Q: What is the target, and what is the starting binder?

A: The target is a HigA family addiction module antidote protein from a Gammaproteobacteria bacterium, possibly just one domain of it: MSSITTEGEQMRIHSPSHPGELLGEELEERGIALAQVARDLRVSRPTISGIVNGHKPITAEMAVRIGHYIGNGPDIWLKMQASYDLARASKQMKAELRNLPTADARA

The starting design is a helical minibinder of 82 residues: MEELEMSERVVQRFKSVAETNAGDPDIMEFIFDLAYRAFERRYEYALKHGASDEELEEIVREYLDLARELFEIYEEALKELQ

Backbone model:
């Protein structure tokens, strides 16, 4: 991703945003309070709040619930979560990966 | 002034999610649509609460800048996939 490798200009500012924050924006645009979402989806308030605030992952089950609720299906939510997780893990493991062999080099 | 700060946060949120998902047209369509609806709501709120012409023009310019940047992110990702 070119934005990740931009000459250090926005690394602190452009850290990946959790996809739950987009869910939060969507709920604001629809005028739906988190308490109502929790009731409608039969999930706890801390669970939905944690997702919207970026503290909890959107699991496959939650992607199904959210995708049904919003009407855009589960795939979009799960894919965004996977992309976020991958970007975050890649950053965290960058130095360690330099010390790990690849399968081709193991020979 | 407060709307400017909130607009900047919203812009970074849209750009950040777009940058990690730009190769997926369904995700990008969702992002474009949500960004437009967020802009529309902010514009209508500002108009309803007596924003000056200059404030309204700034809200429009912020959206147009975001839309352009989202298109650039999407186009760049499509080149990498093609």
């Amino acid at each position: 991703m070119s934005s990740i490798t931009t000459e250090g200009e926005q690394m602190r500012i452009h850290s990946p945003s959790h996809p739950g924050e987009l869910l939060g924006e969507e709920l604001e645009e629809r005028g739906i309070a988190l308490a109502q979402v929790a009731r409608d989806l039969r999930v706890s308030r801390p669970t939905i709040s944690g997702i919207v605030n970026g503290h909890k992952p959107i699991t496959a089950e939650m992607a199904v619930r959210i995708g049904h609720y919003i009407g855009n299906g589960p795939d979009i939510w799960l894919k965004m979560q996977a992309s976020y997780d991958l970007a975050r893990a890649s950053k965290q493991m960058k130095a360690e990966l330099r010390n790990l062999p690849t399968a081709d080099a193991r020979a | 002034m407060e709307e400017l700060e909130m607009s900047e946060r919203v812009v970074q949120r849209f750009k950040s999610v777009a940058e990690t998902n730009a190769g997926d047209p369904d995700i990008m369509e969702f992002i474009f649509d949500l960004a437009y609806r967020a802009f529309e709501r902010r514009y209508e709120y500002a108009l309803k609460h007596g924003a000056s012409d200059e404030e309204l023009e700034e809200i429009v310019r912020e959206y147009l800048d975001l839309a352009r940047e989202l298109f650039e992110i999407y186009e760049e990702a499509l080149k990498e996939l093609q």

Q: Where do they meet?

A: The target offers a nonpolar patch of Leu22, Ile76, Trp77 and Met80, bordered by acidic Glu21, Glu25, Glu26, Glu28 and Glu29, with a loop around Ser17 nearby. The binder covers this site with its first two helices. All structures and binding effects here are computed predictions, not laboratory measurements.

Q: What does isoleucine in place of the binder's Arg13 do?

A: The design ranks higher and becomes the incumbent, the best so far and the base for further edits. Arginine forms salt bridges with target Glu21 and Glu25. Isoleucine gives these up but still lies against target Glu21 and Leu22, while binder Arg9 takes over the bridge to Glu21. A compact nonpolar side chain probably suits the edge of the patch.

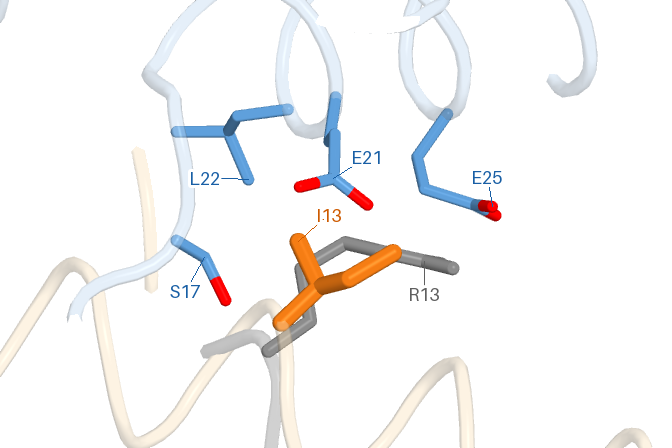
Isoleucine in place of binder Arg13, with the old side chain gray, the new one orange, and target Ser17, Glu21, Leu22 and Glu25 blue. These views use one predicted model apiece and draw its polar contacts as dashes; a bond that most other predictions lack is treated as absent in the text.

Q: And lysine in place of Arg41, on the second helix?

A: It ranks level with the incumbent and is not kept. A salt bridge to target Glu29 gives way to hydrogen bonds with the backbone of target Glu28 and Glu29, apparently an even trade.

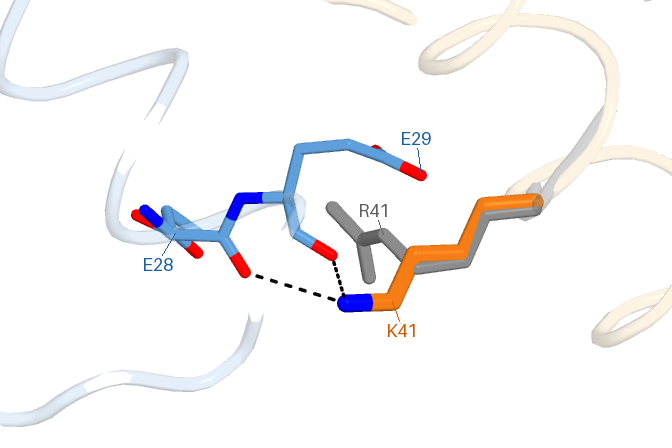
Lysine in place of binder Arg41, with target Glu28 and Glu29.

Q: How does leucine in place of Phe30 fare?

A: The prediction is about even, so phenylalanine stays. Leucine loses touch with target Glu26 but still reaches Leu22, Ile76 and Trp77, suggesting that covering this patch does not require a ring.

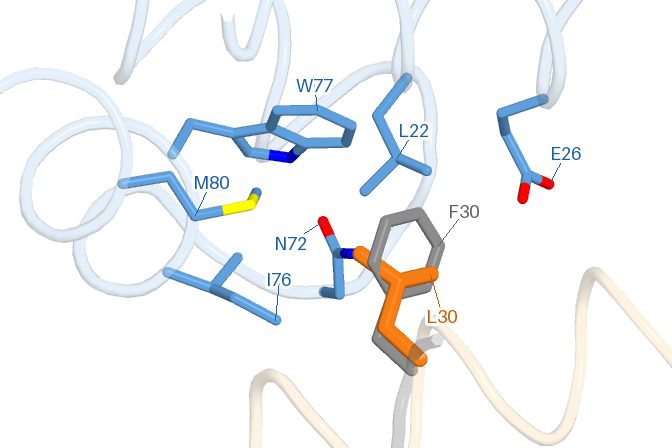
Leucine in place of binder Phe30, with target Leu22, Glu26, Ile76 and Trp77.

Q: What about methionine in place of Ile13, glutamate in place of Lys15 and leucine in place of Arg41?

A: That design is inferior by the score and is dropped. Methionine meets the same target residues as isoleucine, and position 15 stays off the interface. Leucine cannot form a salt bridge with target Glu29, and binder Arg9 loses its bridge to target Glu21. Removing positive charge and adding negative charge may be costly against this acidic site, but the edits cannot be separated.

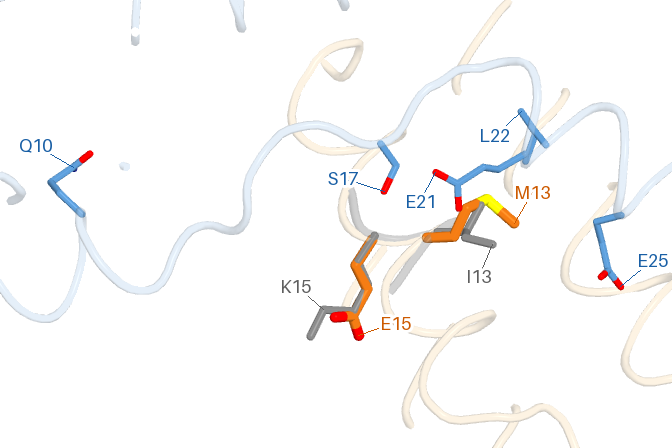
Methionine and glutamate in place of binder Ile13 and Lys15, with target Glu21, Leu22 and Glu25.

Q: What happens with proline in place of Ala38?

A: The modelled interface deteriorates sharply, and alanine stays. Proline still touches target Glu29, but the binder settles differently, with its Arg9 and Ile13 leaving target Glu21. Proline lacks a backbone NH to hydrogen-bond with, so it probably distorts the second helix.

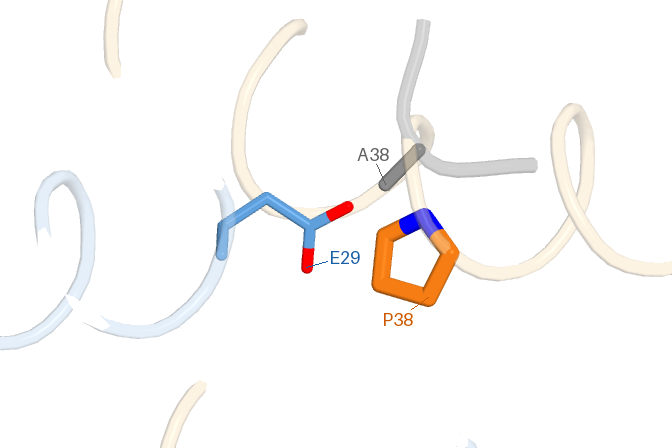
Proline in place of binder Ala38 beside target Glu29, with the old binder overlaid on the new pose.

Q: And isoleucine in place of Val17, with tyrosine in place of Phe30?

A: The pair comes out ahead in the prediction, and both edits enter the incumbent. Position 17 stays on target Leu22 and exchanges Met80 for Ser17. Tyrosine retains the ring's contacts with target Leu22, Glu26, Ile76 and Trp77 and adds a hydrogen bond to Glu26. Its hydroxyl plausibly suits a spot where nonpolar surface meets an acid, though either edit could supply the gain.

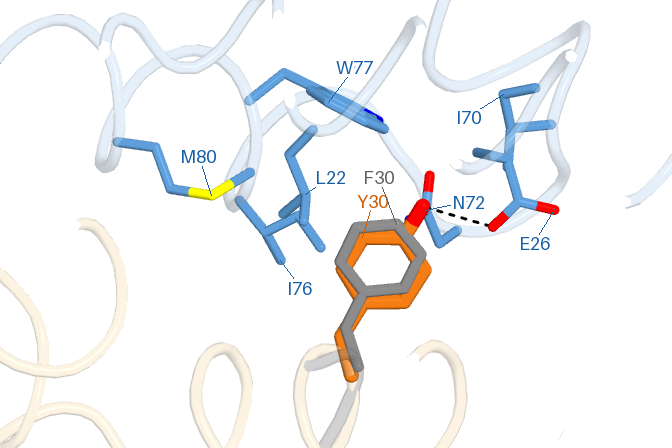
Tyrosine in place of binder Phe30, with target Leu22, Glu26, Ile76 and Trp77.

Q: What of threonine in place of Leu34 and tyrosine in place of Arg41?

A: The design ranks far lower and is discarded. Leucine spans target Leu22, Glu25, Glu26 and Glu29, whereas the shorter threonine hardly reaches that surface. Tyrosine only grazes target Glu29, without the salt bridge. Both losses may contribute.

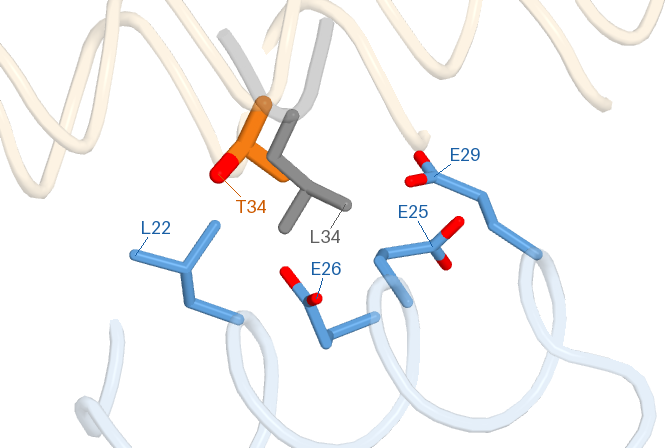
Threonine in place of binder Leu34, with target Leu22, Glu25, Glu26 and Glu29.

Q: How about tryptophan in place of Tyr30 and methionine in place of Leu34?

A: Together they are expected to hurt considerably, so neither is kept. Tryptophan loses the hydrogen bond to target Glu26 and the contact with Trp77, while methionine loses target Glu29. Both remain hydrophobic, which suggests that shape matters here too.

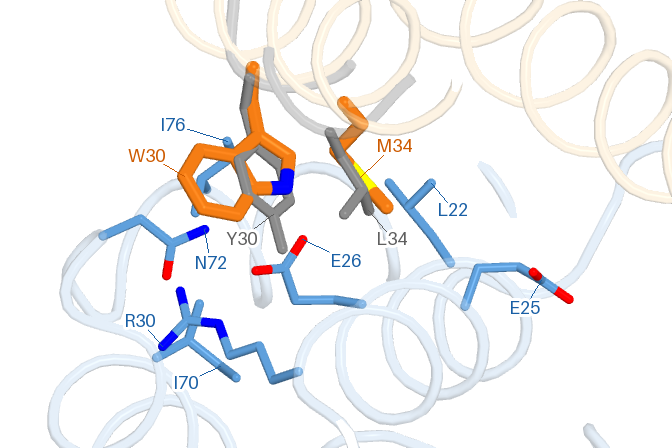
Tryptophan and methionine in place of binder Tyr30 and Leu34, with target Leu22, Glu25, Glu26 and Ile76.

Q: And lysine in place of Arg41, with alanine in place of Arg42?

A: The ranking hardly moves, and the incumbent stands. Lysine again swaps the salt bridge for backbone hydrogen bonds at target Glu28 and Glu29. Position 42 has no lasting hold on the target in either form.

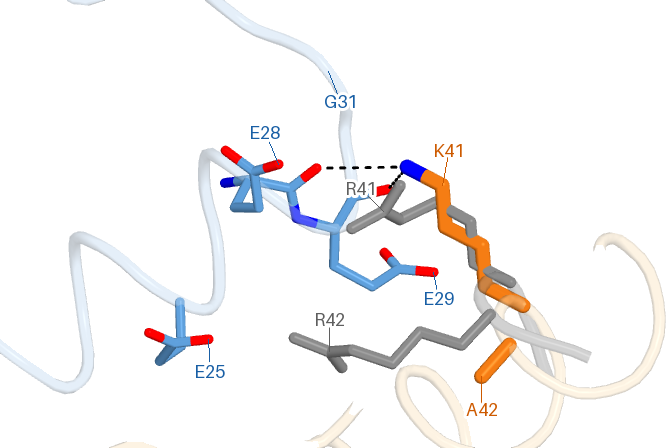
Lysine and alanine in place of binder Arg41 and Arg42, with target Glu28 and Glu29.

Q: What comes of methionine in place of Leu4, phenylalanine in place of Arg9 and leucine in place of Ser16?

A: This design comes out behind in the prediction and is set aside. Position 4 lies off the interface. Phenylalanine forfeits the salt bridge to target Glu21, and leucine rests against target Ser17 without serine's hydrogen bonds to its side chain and backbone. The missing polar links are the likely cost, in unknown shares.

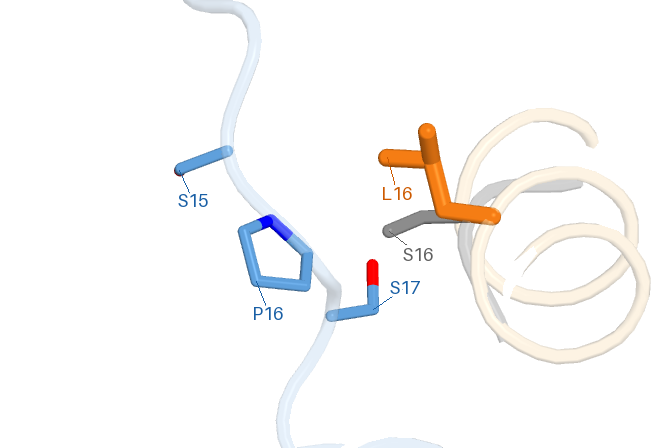
Leucine in place of binder Ser16, with target Ser15, Pro16 and Ser17.

Q: What does arginine in place of Tyr30 do?

A: It is far inferior by the score, so tyrosine remains. Arginine finds a salt bridge with target Asp75 and still touches Ile76, but abandons Leu22, Glu26 and Trp77. The binder moves, breaking the bridge between its Asp24 and target Lys79. A new charge pair seems poor compensation for uncovering the nonpolar patch.

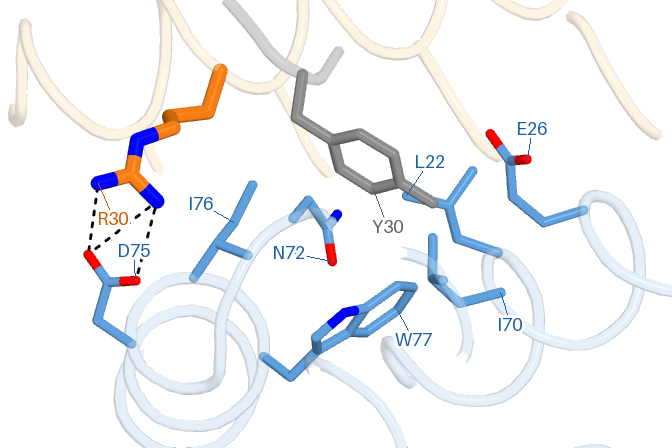
Arginine in place of binder Tyr30, with target Leu22, Glu26, Asp75, Ile76 and Trp77.

Q: And serine in place of Gln12, arginine in place of Ile27 and asparagine in place of Leu34?

A: The design ranks much lower and is dropped. Its placement is too uncertain for new contacts to be read. In the incumbent, Gln12 only brushes target Ser17, but Ile27 covers target Ile76 and Met80, and Leu34 covers target Leu22 and nearby glutamates. Making those two hydrophobic anchors polar is the probable cause.

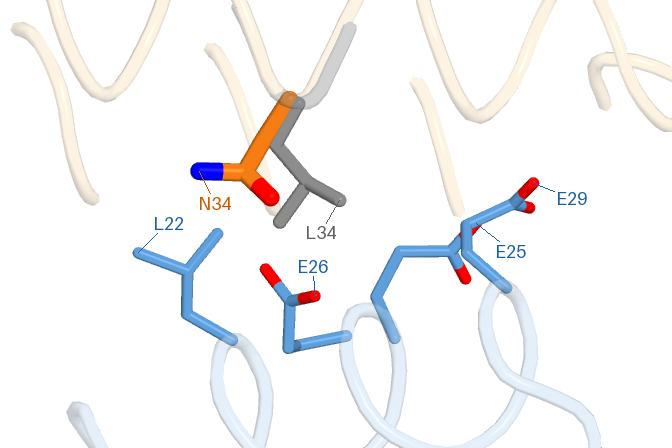
Asparagine in place of binder Leu34, overlaid on the earlier design's pose, with target Leu22, Glu25, Glu26 and Glu29.

Q: What about isoleucine in place of Thr20, leucine in place of Ala38 and lysine in place of Arg41?

A: The modelled interface improves, and all three edits pass into the incumbent. Threonine only skims the target, whereas isoleucine nestles against its Pro16, Ser83 and Tyr84. Leucine makes fuller contact with target Glu29, and lysine hydrogen-bonds to that residue's backbone. Since lysine alone was neutral earlier, the larger nonpolar side chains probably help by filling gaps, though neither is isolated.

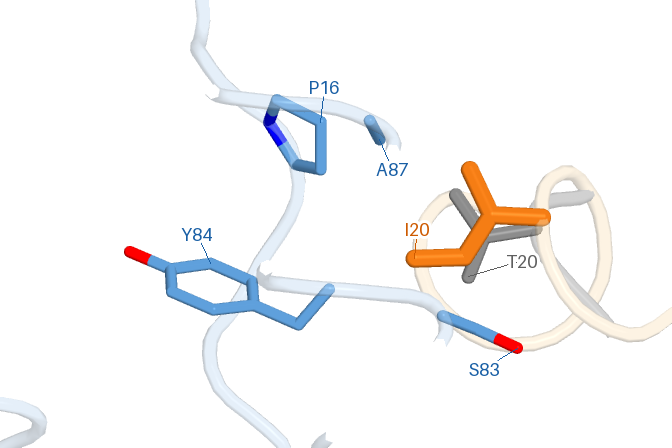
Isoleucine in place of binder Thr20, with target Pro16, Ser83, Tyr84 and Ala87.

Q: Does arginine in place of Glu72 matter?

A: It ranks alongside the incumbent and is not adopted. This position on the binder's third helix engages no target residue with either charge.

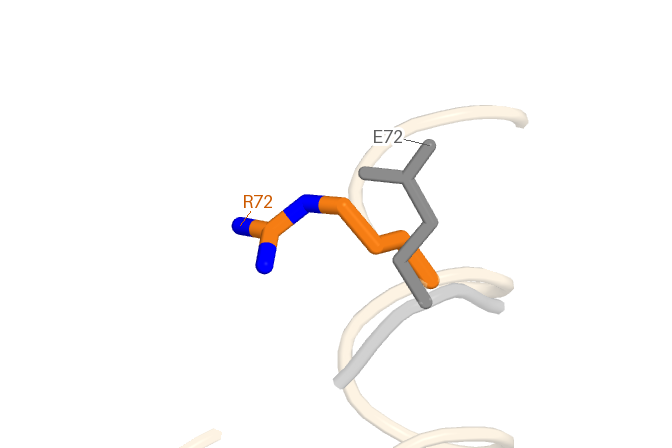
Arginine in place of binder Glu72, with no target residue near enough to draw.

Q: And glutamate in place of Asp26?

A: The two designs are comparable by the score, so aspartate stays. It lightly touches target Ile76 and Lys79, while the longer glutamate forms a salt bridge with Lys79. That lysine already pairs with binder Asp24, which may be why another partner adds little.

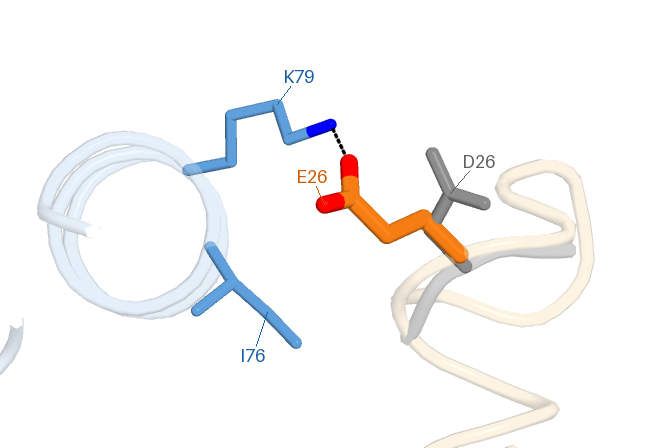
Glutamate in place of binder Asp26, with target Ile76 and Lys79.

Q: How does leucine in place of Ala46 do?

A: It is expected neither to help nor to hurt, and is left out. Both side chains, further along the second helix, stay clear of the target.

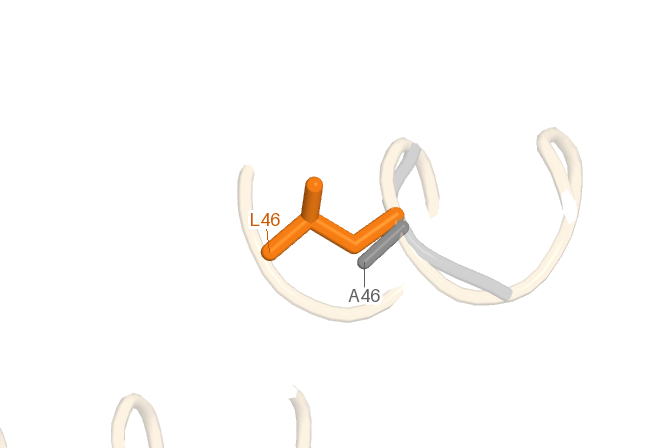
Leucine in place of binder Ala46, with no target residue close enough to show.

Q: What about glutamate in place of Gly23, alanine in place of Glu29 and glutamate in place of Phe71?

A: The prediction is essentially unchanged, as is the incumbent. None of these binder positions holds the target before or after. Whether the binder folds as stably without its phenylalanine is a separate question.

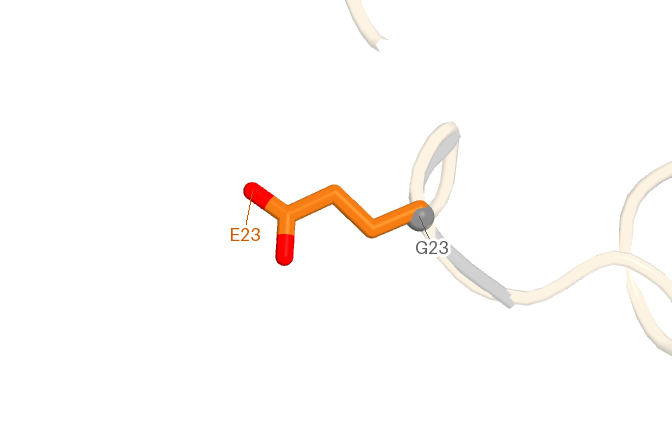
Glutamate in place of binder Gly23, with no target residue within drawing range.

Q: And serine in place of Val10, with arginine in place of Leu64?

A: The design roughly ties with the incumbent and is not taken up. Valine's contact with target Glu25 becomes a hydrogen bond from serine, seemingly of similar value. Position 64 is away from the interface.

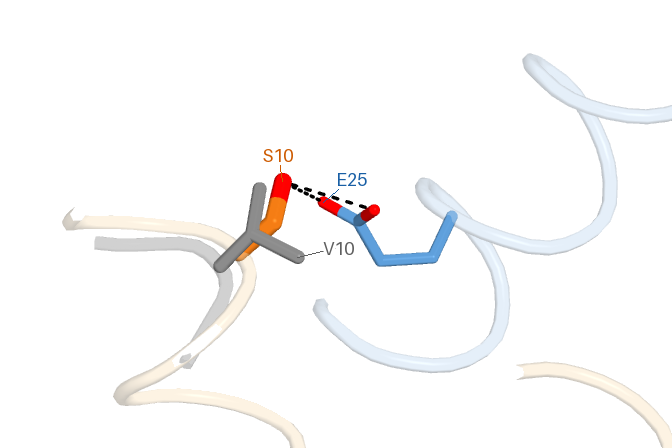
Serine in place of binder Val10, with target Glu25.

Q: What does isoleucine in place of Glu2 bring?

A: It makes no real difference to the ranking, so glutamate stays. The edit removes a negative charge near target Glu28 and adds no contact. That proximity also vanishes with unrelated edits, suggesting a loose chain end with little repulsion to relieve.

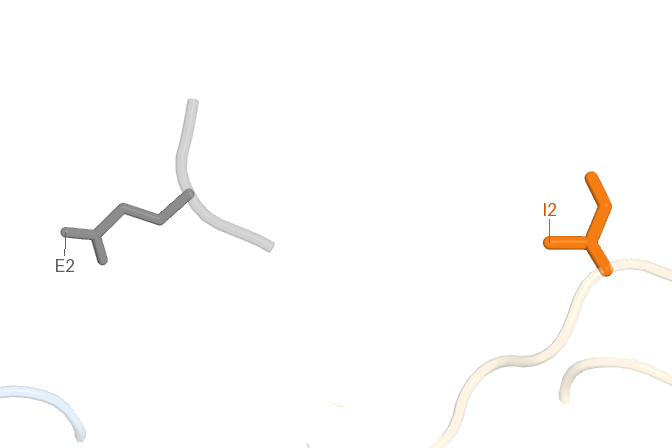
Isoleucine in place of binder Glu2, with the old binder overlaid on the new pose and no target residue near enough to draw.

Q: Which design is best overall?

A: The one carrying Ile13, Ile17, Ile20, Tyr30, Leu38 and Lys41. It ranks far higher than the start, and its interface is predicted with confidence: MEELEMSERVVQIFKSIAEINAGDPDIMEYIFDLAYRLFEKRYEYALKHGASDEELEEIVREYLDLARELFEIYEEALKELQ

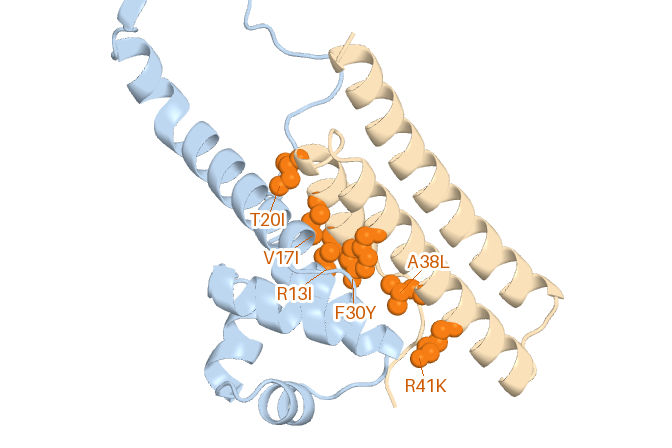
The whole final complex, with the target pale blue, the binder pale orange and side chains that differ from the start as orange spheres.

Q: So what does this target want from a binder?

A: The predictions favor a well-fitted hydrophobic center. Binder Ile13, Phe14, Ile17 and Leu34 surround target Leu22, and binder Ile27 covers target Ile76 and Met80. Position 30 accepts leucine or phenylalanine, while the best design's tyrosine also hydrogen-bonds to target Glu26. At the edges, binder Ile20 fills in by target Pro16 and Tyr84, and binder Leu38 by target Glu29.

Around that center, they favor matched polar partners: binder Arg9, Arg37 and a lysine or arginine at 41 facing the target's glutamates, binder Ser16 bonding to target Ser17, binder Asn21 to target Ser83, and binder Asp24 pairing with target Lys79.

They argue against proline at 38 and arginine at 30 and, from combined edits only, against tryptophan at 30, arginine at 27, replacing Leu34, or stripping the polar links at 9, 16 and 41. Extra salt bridges and edits away from the interface bring no predicted gain by themselves.